Minibinder design against a DUF3261 protein from Hylemonella gracilis

The surface covered by this binder was built mostly from beta strands, with a patch of leucines and a valine bordered by glutamates and by the proline that ends the chain. It belongs to a DUF3261 domain-containing protein from Hylemonella gracilis, and the binder was a helical design of 70 residues. All structures and binding effects described here were predicted by computation, and none was measured.

Target sequence: MSMPRATTLATRCTLGLWVVLLSGCGLLRTTPPADGVGLPPGRAVPAPAQAGDAPLLRLAPGALGRNLALEQRIRIEARDEKGQPLKRQIETLLEVDARTLRVVLLYMGQTAAVLEWDGQRLQETRSVWWPSALRGERILSELQMALWPSAAIRAALTEGWTLDADEQVRVLRQDGVPVIQIRFVDGIREVELRNLREDYHLSIRSLSLDP

Starting binder: MIDLYKVYERLLSKGVPSIIAKLIFYRLETKGLSSVEEIVEEMKSVFSQFDFFLEKKNFTKKDLKELVES

Structure prediction before any mutation:
């Protein structure tokens, strides 16, 4: 008398930032200008709406419990609209102290976006060539999911979401179903993140910039 | 001999954002650059990646040499 639990097919139709980034219309067609173009003024990013996707974390900068300054290379592996493999790379500069968090996102050696978060207000500055559908707040959320203490992440999760975590693995679940898996290959220096719902993989390599 | 930590501190005092000053320090140290000219060229390379500096601080070649040589 046991029936297979119906899979949640409705969640397959929800496109995340990384799927949009990797689509044939996204990163493949995004080319930075030959000369640098000044960034427009930063704009406030509204509080995230819950859309049934994984939560978009905005954990307090001080919840990290330390200062951190990283240069990161993030290899992104996903599938295009035709199901073919796509691979792209971005870089970030991440700086965190007790009061502020800043992420500078680079693509092809040019600044694509800057995020500034002070625990109350998130601001994003986007280069005009960076597609408007590609929001840096997803990068912020994934970086916090990998870097912040698991207790701080759990405290921010909404009803139905849980995090199983130890020193080597984190698994974020919705109603018991795994959505995001994180593996710490070499602490924070080498992290593998898989989004199982949206079918993409991030390979994150980080170097400390502390003098 | 050029003290790269002092170059880093002078960058901070001139209003360079902390993460950019740290990136410069890291690259200078990792590449083992020791001449004023090499260090100035590397600093210019980093600044060109981060256009958001340009409006507030316009560092001339002379300004950068002064930062290195002080």
């Amino acid at each position: 008398m046991s029936m297979p639990r119906a899979t949640t097919l409705a969640t397959r139709c929800t496109l995340g930032l990384w799927v949009v980034l990797l689509s044939g219309c996204g990163l493949l067609r995004t080319t930075p200008p030959a000369d640098g173009v000044g960034l427009p003024p930063g704009r406030a990013v509204p509080a995230p709406a819950q859309a049934g996707d994984a939560p978009l974390l905005r954990l307090a900068p001080g919840a990290l419990g330390r200062n951190l300054a990283l240069e990161q290379r993030i290899r992104i592996e996903a599938r295009d609209e035709k199901g073919q493999p796509l691979k792209r790379q971005i870089e970030t500069l991440l700086e965190v102290d007790a009061r502020t968090l800043r992420v500078v996102l680079l693509y092809m050696g040019q600044t694509a976006a800057v995020l500034e978060w002070d625990g109350q207000r998130l601001q994003e500055t986007r280069s005009v060539w960076w597609p408007s559908a590609l929001r840096g707040e997803r990068i912020l959320s994934e970086l916090q999911m990998a870097l912040w203490p698991s207790a701080a992440i759990r405290a921010a999760l909404t009803e139905g979401w849980t995090l199983d975590a130890d020193e080597q693995v984190r698994v974020l679940r919705q109603d018991g179903v795994p959505v995001i898996q994180i593996r710490f290959v070499d602490g924070i220096r080498e992290v593998e993140l898989r989004n199982l719902r949206e079918d993409y993989h991030l390979s994150i390599r980080s170097l400390s910039l502390d003098p | 001999m050029i003290d790269l930590y002092k170059v880093y501190e002078r960058l901070l005092s001139k209003g360079v954002p902390s993460i950019i000053a740290k990136l410069i320090f890291y690259r200078l140290e990792t590449k083992g650059l020791s001449s004023v000219e090499e260090i100035v060229e590397e600093m210019k390379s980093v600044f060109s990646q981060f256009d958001f500096f340009l409006e507030k601080k316009n560092f001339t070649k002379k300004d950068l040499k002064e930062l290195v040589e002080s």

At the start, the binder's second helix lay across target Leu93, Glu95 and Leu209, while the end of its third helix and the following loop reached target Val104, Leu106 and Thr111. Each variant was made from, and compared with, the best design so far, called the baseline.

The first replacement, L23Y, changed a second-helix leucine that touched target Leu93 and Leu209. Introducing it improved predicted binding, and it entered the baseline. The tyrosine kept only the Leu93 contact, but binder Gln49 gained a backbone-to-backbone hydrogen bond with target Thr111, and binder Phe52 reached target Thr125 and Ser127. The larger ring may have reseated the binder, outweighing a lost salt bridge between binder Arg27 and target Glu71.

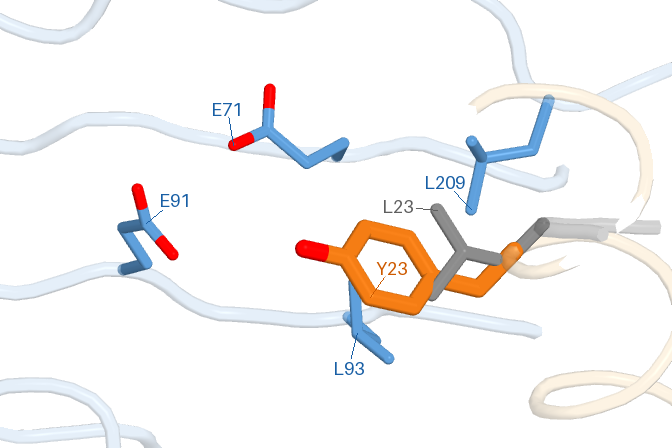
L23Y is shown with the old side chain in gray, the new one in orange, and target Glu71, Glu91, Leu93 and Leu209 in blue. Dashes in these pictures mark polar contacts in a single prediction; the discussion ignores those that don't recur across predictions.

Y23N and F50Y changed that tyrosine, resting on target Leu93, and a loop phenylalanine covering target Leu93, Val104 and Leu106. The binding prediction was a large loss. No reliable bound arrangement emerged. Both replacements added polarity over a hydrophobic patch, a plausible cost that could not be assigned to either alone.

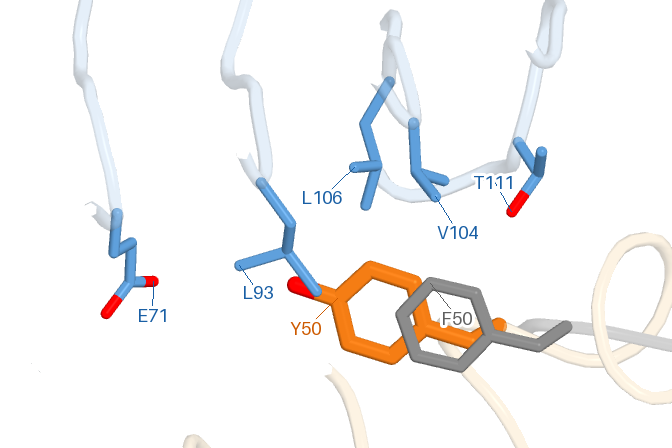
F50Y is shown with target Leu93, Val104 and Leu106.

Y8L and F25L replaced rings on the first and second helices that both touched target Pro211. This variant fell far short of the baseline in predicted binding. Neither leucine held a steady target contact, and binder Lys22 also left the proline. Aromatic faces stack well against proline, which the leucines probably could not reproduce.

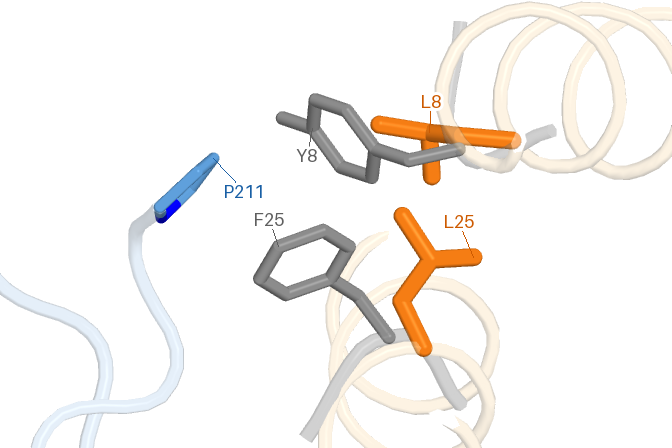
Y8L and F25L are shown with target Pro211.

F25I, Q49H and F50H came together. Binder Phe25 had touched target Pro211, Gln49 on the third helix had hydrogen-bonded to target Gly109 and Thr111, and Phe50 had covered the hydrophobic patch. What they produced was much weaker predicted binding. The binder could not be placed with confidence, so no contacts were available to explain the loss.

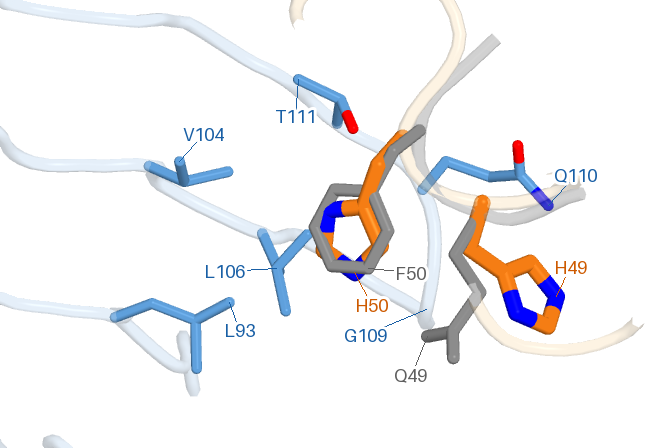
Q49H and F50H are shown with target Leu93, Val104, Leu106, Gly109 and Thr111.

F52W enlarged a loop residue lying against target Thr111, Thr125 and Ser127. Carrying it, the binder was predicted to bind like the baseline, which stayed unchanged. Tryptophan retained only the Thr125 contact, suggesting that the extra ring area found little use.

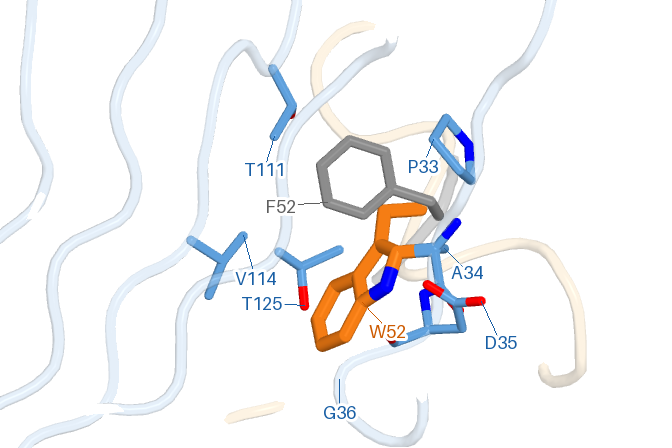
F52W is shown with target Thr111, Val114, Thr125 and the stretch from Pro33 to Gly36.

F50V and F52L shrank two loop phenylalanines, the first on the hydrophobic patch and the second against target Thr111, Thr125 and Ser127. Introducing them improved computed binding, and both were kept. Binder Val50 only grazed target Thr111, Leu52 met target Thr111, Thr125 and Arg126, and binder Lys22 picked up target Leu209. Smaller side chains may have let the loop settle more easily, although the contacts did not clearly explain the gain.

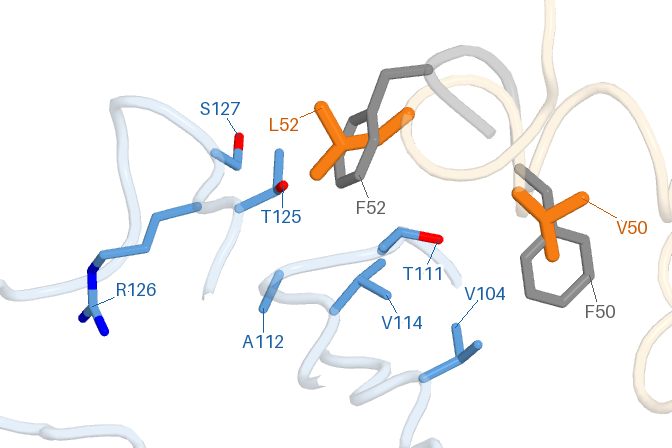
F50V and F52L are shown with target Val104, Thr111, Thr125, Arg126 and Ser127.

F25R and Q49Y replaced a ring on target Pro211 and the glutamine bonded to target Gly109 and Thr111. The predicted result was a large loss of binding. Binder Arg25 merely brushed the target's tail, and binder Tyr5 and Tyr8 both lost the proline. The new tyrosine kept the backbone bonds to target Thr111 but touched Gly109 without a hydrogen bond. Disruption of the rings around the proline was a likely cause, though Q49Y may also have contributed.

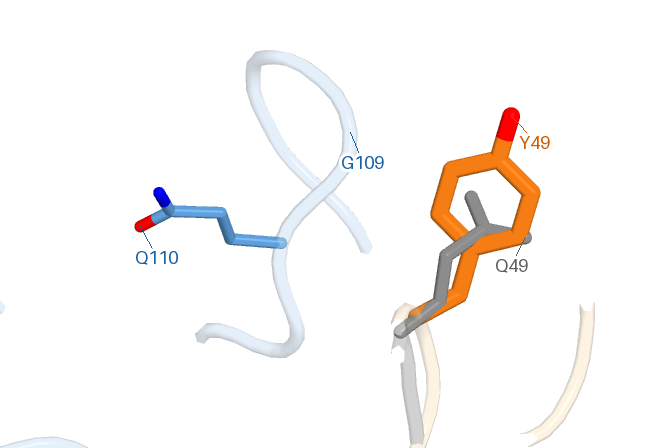
Q49Y is shown with target Gly109 and Gln110.

S13D changed a first-helix serine with no lasting target contact, and Q49M changed the same glutamine. This variant about matched the baseline in predicted binding and was set aside. Binder Asp13 stayed off the target, while Met49 lay against target Gly109 and preserved the backbone bonds to Thr111. The glutamine's side-chain hydrogen bond therefore seemed dispensable.

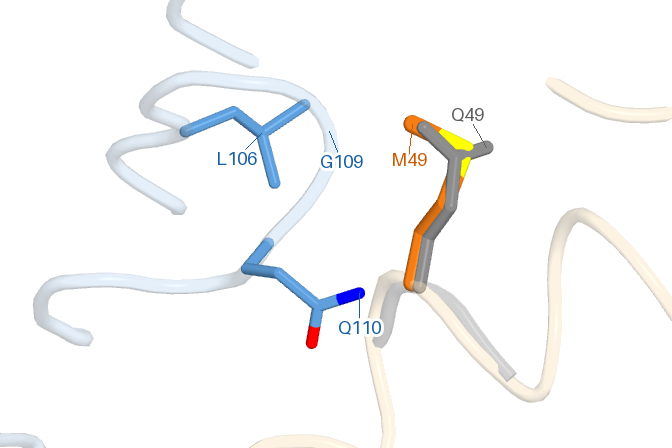
Q49M is shown with target Leu106, Gly109 and Gln110.

Q49M was next paired with K57L, at a loop lysine that had no steady partner on the target. The pair left predicted binding essentially unaltered and was not kept. Binder Leu57 found no partner either. The bonds to target Thr111 survived again, as would be expected of bonds made by the binder's main chain.

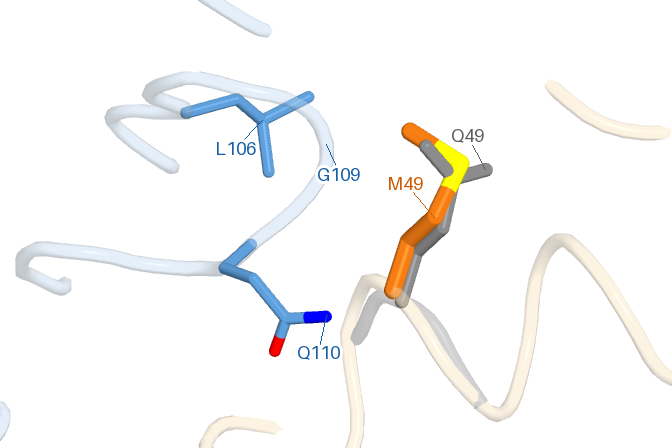
Q49M is shown beside target Leu106, Gly109 and Gln110.

F25H and Y26F altered neighboring second-helix rings, the first on target Pro211 and the second on target Leu207 and Leu209. Carrying both, the binder was predicted to bind better and became the baseline. Binder His25 preserved the proline contact, Phe26 kept both leucines and added target Glu71, and binder Ile19 reached target Val104. Dropping the hydroxyl may have suited the leucine surface while histidine still offered a flat ring, but their effects were not separated.

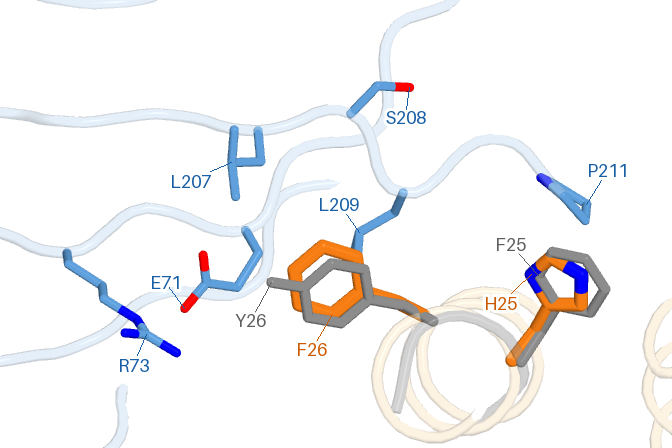
F25H and Y26F are shown with target Glu71, Leu207, Leu209 and Pro211.

K22D reversed the charge of a second-helix lysine that formed a salt bridge with target Glu95 and touched Pro211. Introducing it brought a steep decline in predicted binding. No dependable complex was obtained. The likely reason was that a short acidic side chain both removed the bridge and repelled the glutamate.

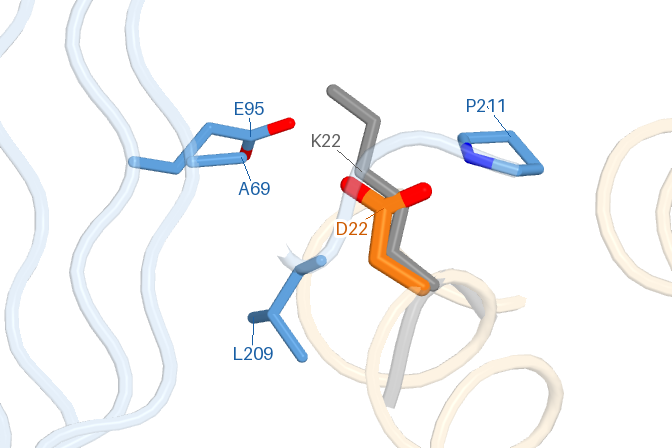
K22D is laid onto the earlier design's pose, with target Ala69, Glu95, Leu209 and Pro211.

K22S removed the same lysine, while L52Q changed the loop leucine then touching target Thr111, Thr125 and Ser127. The binding prediction was a large loss. The binder's placement was again uncertain. Since serine is neutral, losing the bridge may have been damaging even without repulsion, although the polar replacement in the loop could share the blame.

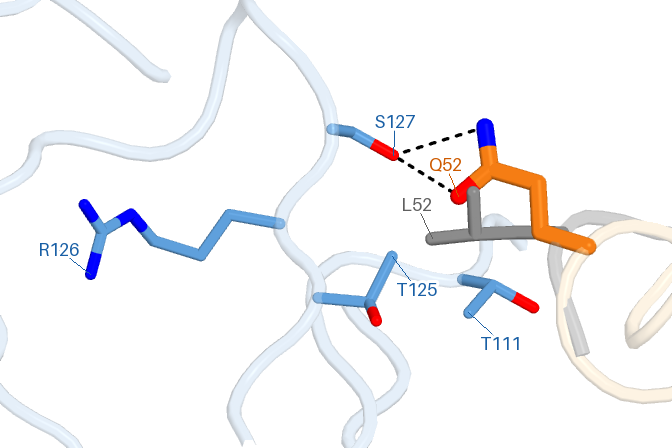
L52Q is shown with target Thr111, Thr125, Arg126 and Ser127.

Q49L replaced a glutamine that, in this baseline, held target Thr111 through its backbone alone. The variant was about level with the baseline in modelled binding and was not retained. Leucine kept those bonds and added contacts with target Leu106, Gly109 and Gln110, but this extra packing apparently counted for little.

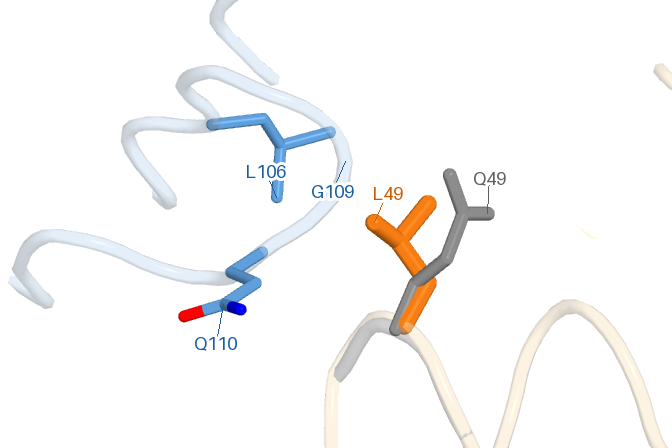
Q49L is shown with target Leu106, Gly109 and Gln110.

S13D and Q49M were then tried on this newer baseline, at the noncontacting serine and the glutamine bonded to target Thr111. They produced no appreciable change in predicted binding and were dropped. As before, the aspartate made no steady contact and the methionine rested on target Gly109, with the backbone bonds intact.

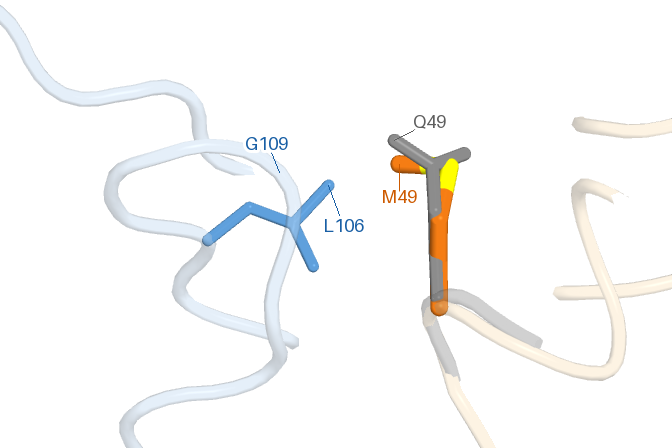
Q49M is shown with target Leu106 and Gly109.

S18R changed a second-helix serine hydrogen-bonded to target Glu95, and came with Q49Y beside target Thr111. Carrying them, the binder was predicted to bind far worse. Binder Arg18 formed salt bridges with target Glu95 and Asp97 but approached the like charge of target Arg102, and binder Ile19 lost its backbone hydrogen bond to Glu95. Repulsion or crowding may have outweighed the new bridges. The tyrosine, which touched target Gly109 and kept the backbone bonds, could not be ruled out as a cause.

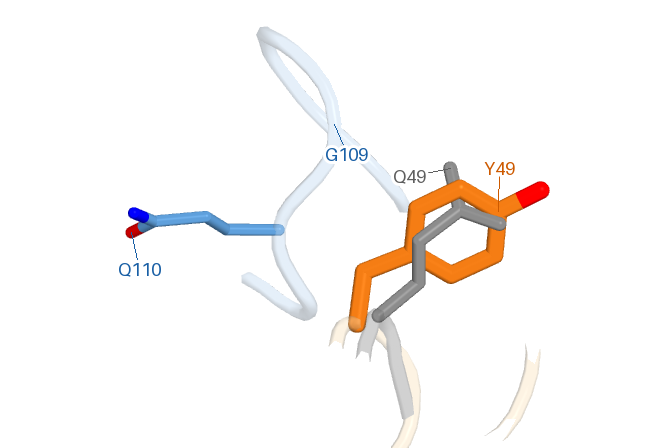
Q49Y is shown beside target Gly109 and Gln110.

Y8L, Y23V and F26M each removed a ring. Binder Tyr8 had touched target Pro211, Tyr23 had rested on target Leu93 and by now hydrogen-bonded to Glu91, and Phe26 had covered target Glu71, Leu207 and Leu209. This variant greatly underperformed the baseline in predicted binding. The leucine scarcely reached the proline, the valine lost the hydrogen bond, and the methionine kept only target Leu209. New salt bridges to target Asp210 and Glu71 apparently could not make up for the missing rings.

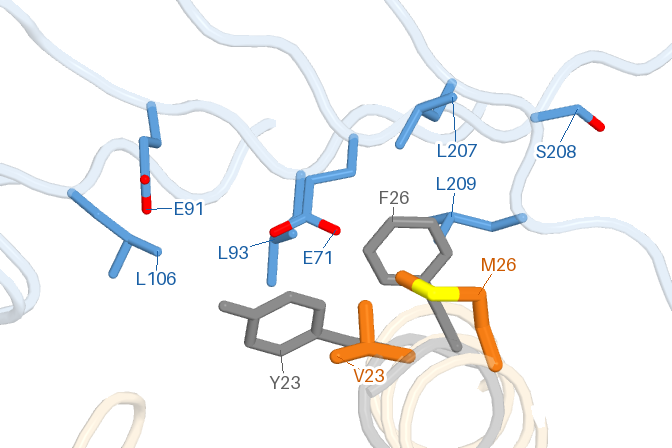
Y23V and F26M are shown with target Glu71, Glu91, Leu93, Leu207 and Leu209.

Q49M, at the glutamine bonded to target Thr111, was combined with L54E in the loop and K61R in the fourth helix, where neither old residue had a steady target contact. Introducing them improved predicted binding, and all were kept. Binder Glu54 formed a salt bridge with target Arg102, despite lying near target Glu116. Binder Met49 touched target Leu106 and Gly109, while Arg61 remained off the interface. Binder Asp51 also gained a backbone hydrogen bond to target Thr111, and binder Phe53 reached target Thr125. Because earlier variants containing Q49M had been neutral, L54E was the likeliest contributor, though it was never tested alone.

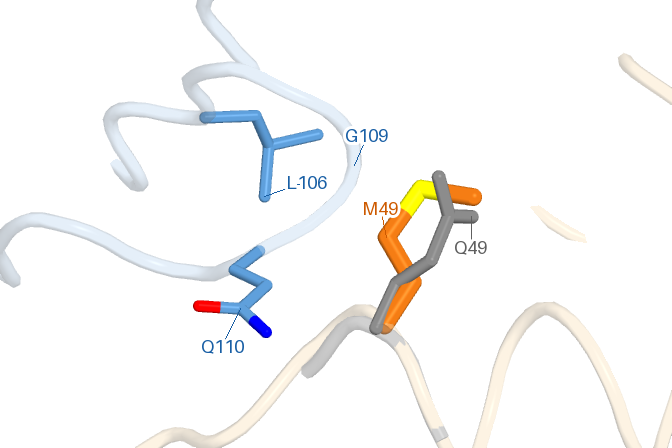
Q49M is shown near target Leu106, Gly109 and Gln110.

That variant was the best overall, with far better predicted binding than the starting design and a confidently modelled interface. It carried L23Y, F25H, Y26F, Q49M, F50V, F52L, L54E and K61R.

Final binder: MIDLYKVYERLLSKGVPSIIAKYIHFRLETKGLSSVEEIVEEMKSVFSMVDLFEEKKNFTRKDLKELVES

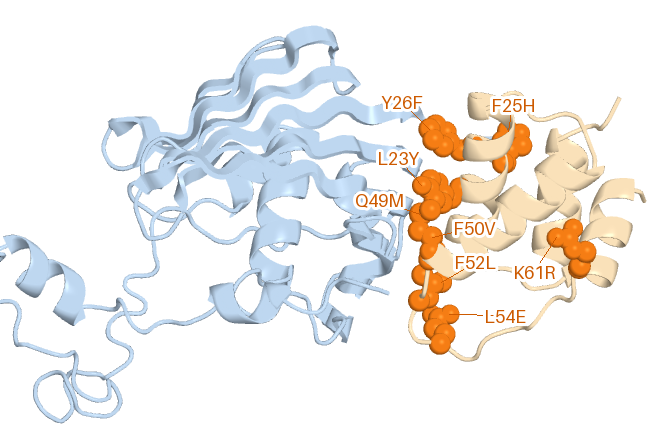
The whole final complex is shown with the target in pale blue, the binder in pale orange, and side chains that differ from the start as orange spheres.

The predictions favored a binder whose second helix carried much of the interface. Binder Lys22 and Ser18 paired with target Glu95, Ile19 and Tyr23 covered target Leu93, the tyrosine also bonded to target Glu91, and Phe26 lay on target Leu207 and Leu209. Around target Pro211, the favored designs kept rings at binder positions 5, 8 and 25, with histidine serving at 25. Binder Tyr5 and Ile19 were never varied, so the case for them rested on contacts alone.

Near target Thr111, the predictions favored backbone hydrogen bonds from binder positions 49 and 51, and accepted glutamine, methionine or leucine at 49. They preferred the smaller aliphatic pair at binder positions 50 and 52, and the best design had Phe53 against target Val114 and Thr125 and an acidic residue at 54 facing target Arg102. The clearest thing to avoid was an acid in place of binder Lys22. Other warnings came only from combined replacements: serine at 22, loss of the rings at 8, 23, 25 or 26, arginine at 18, and tyrosine or histidine at 49 or 50.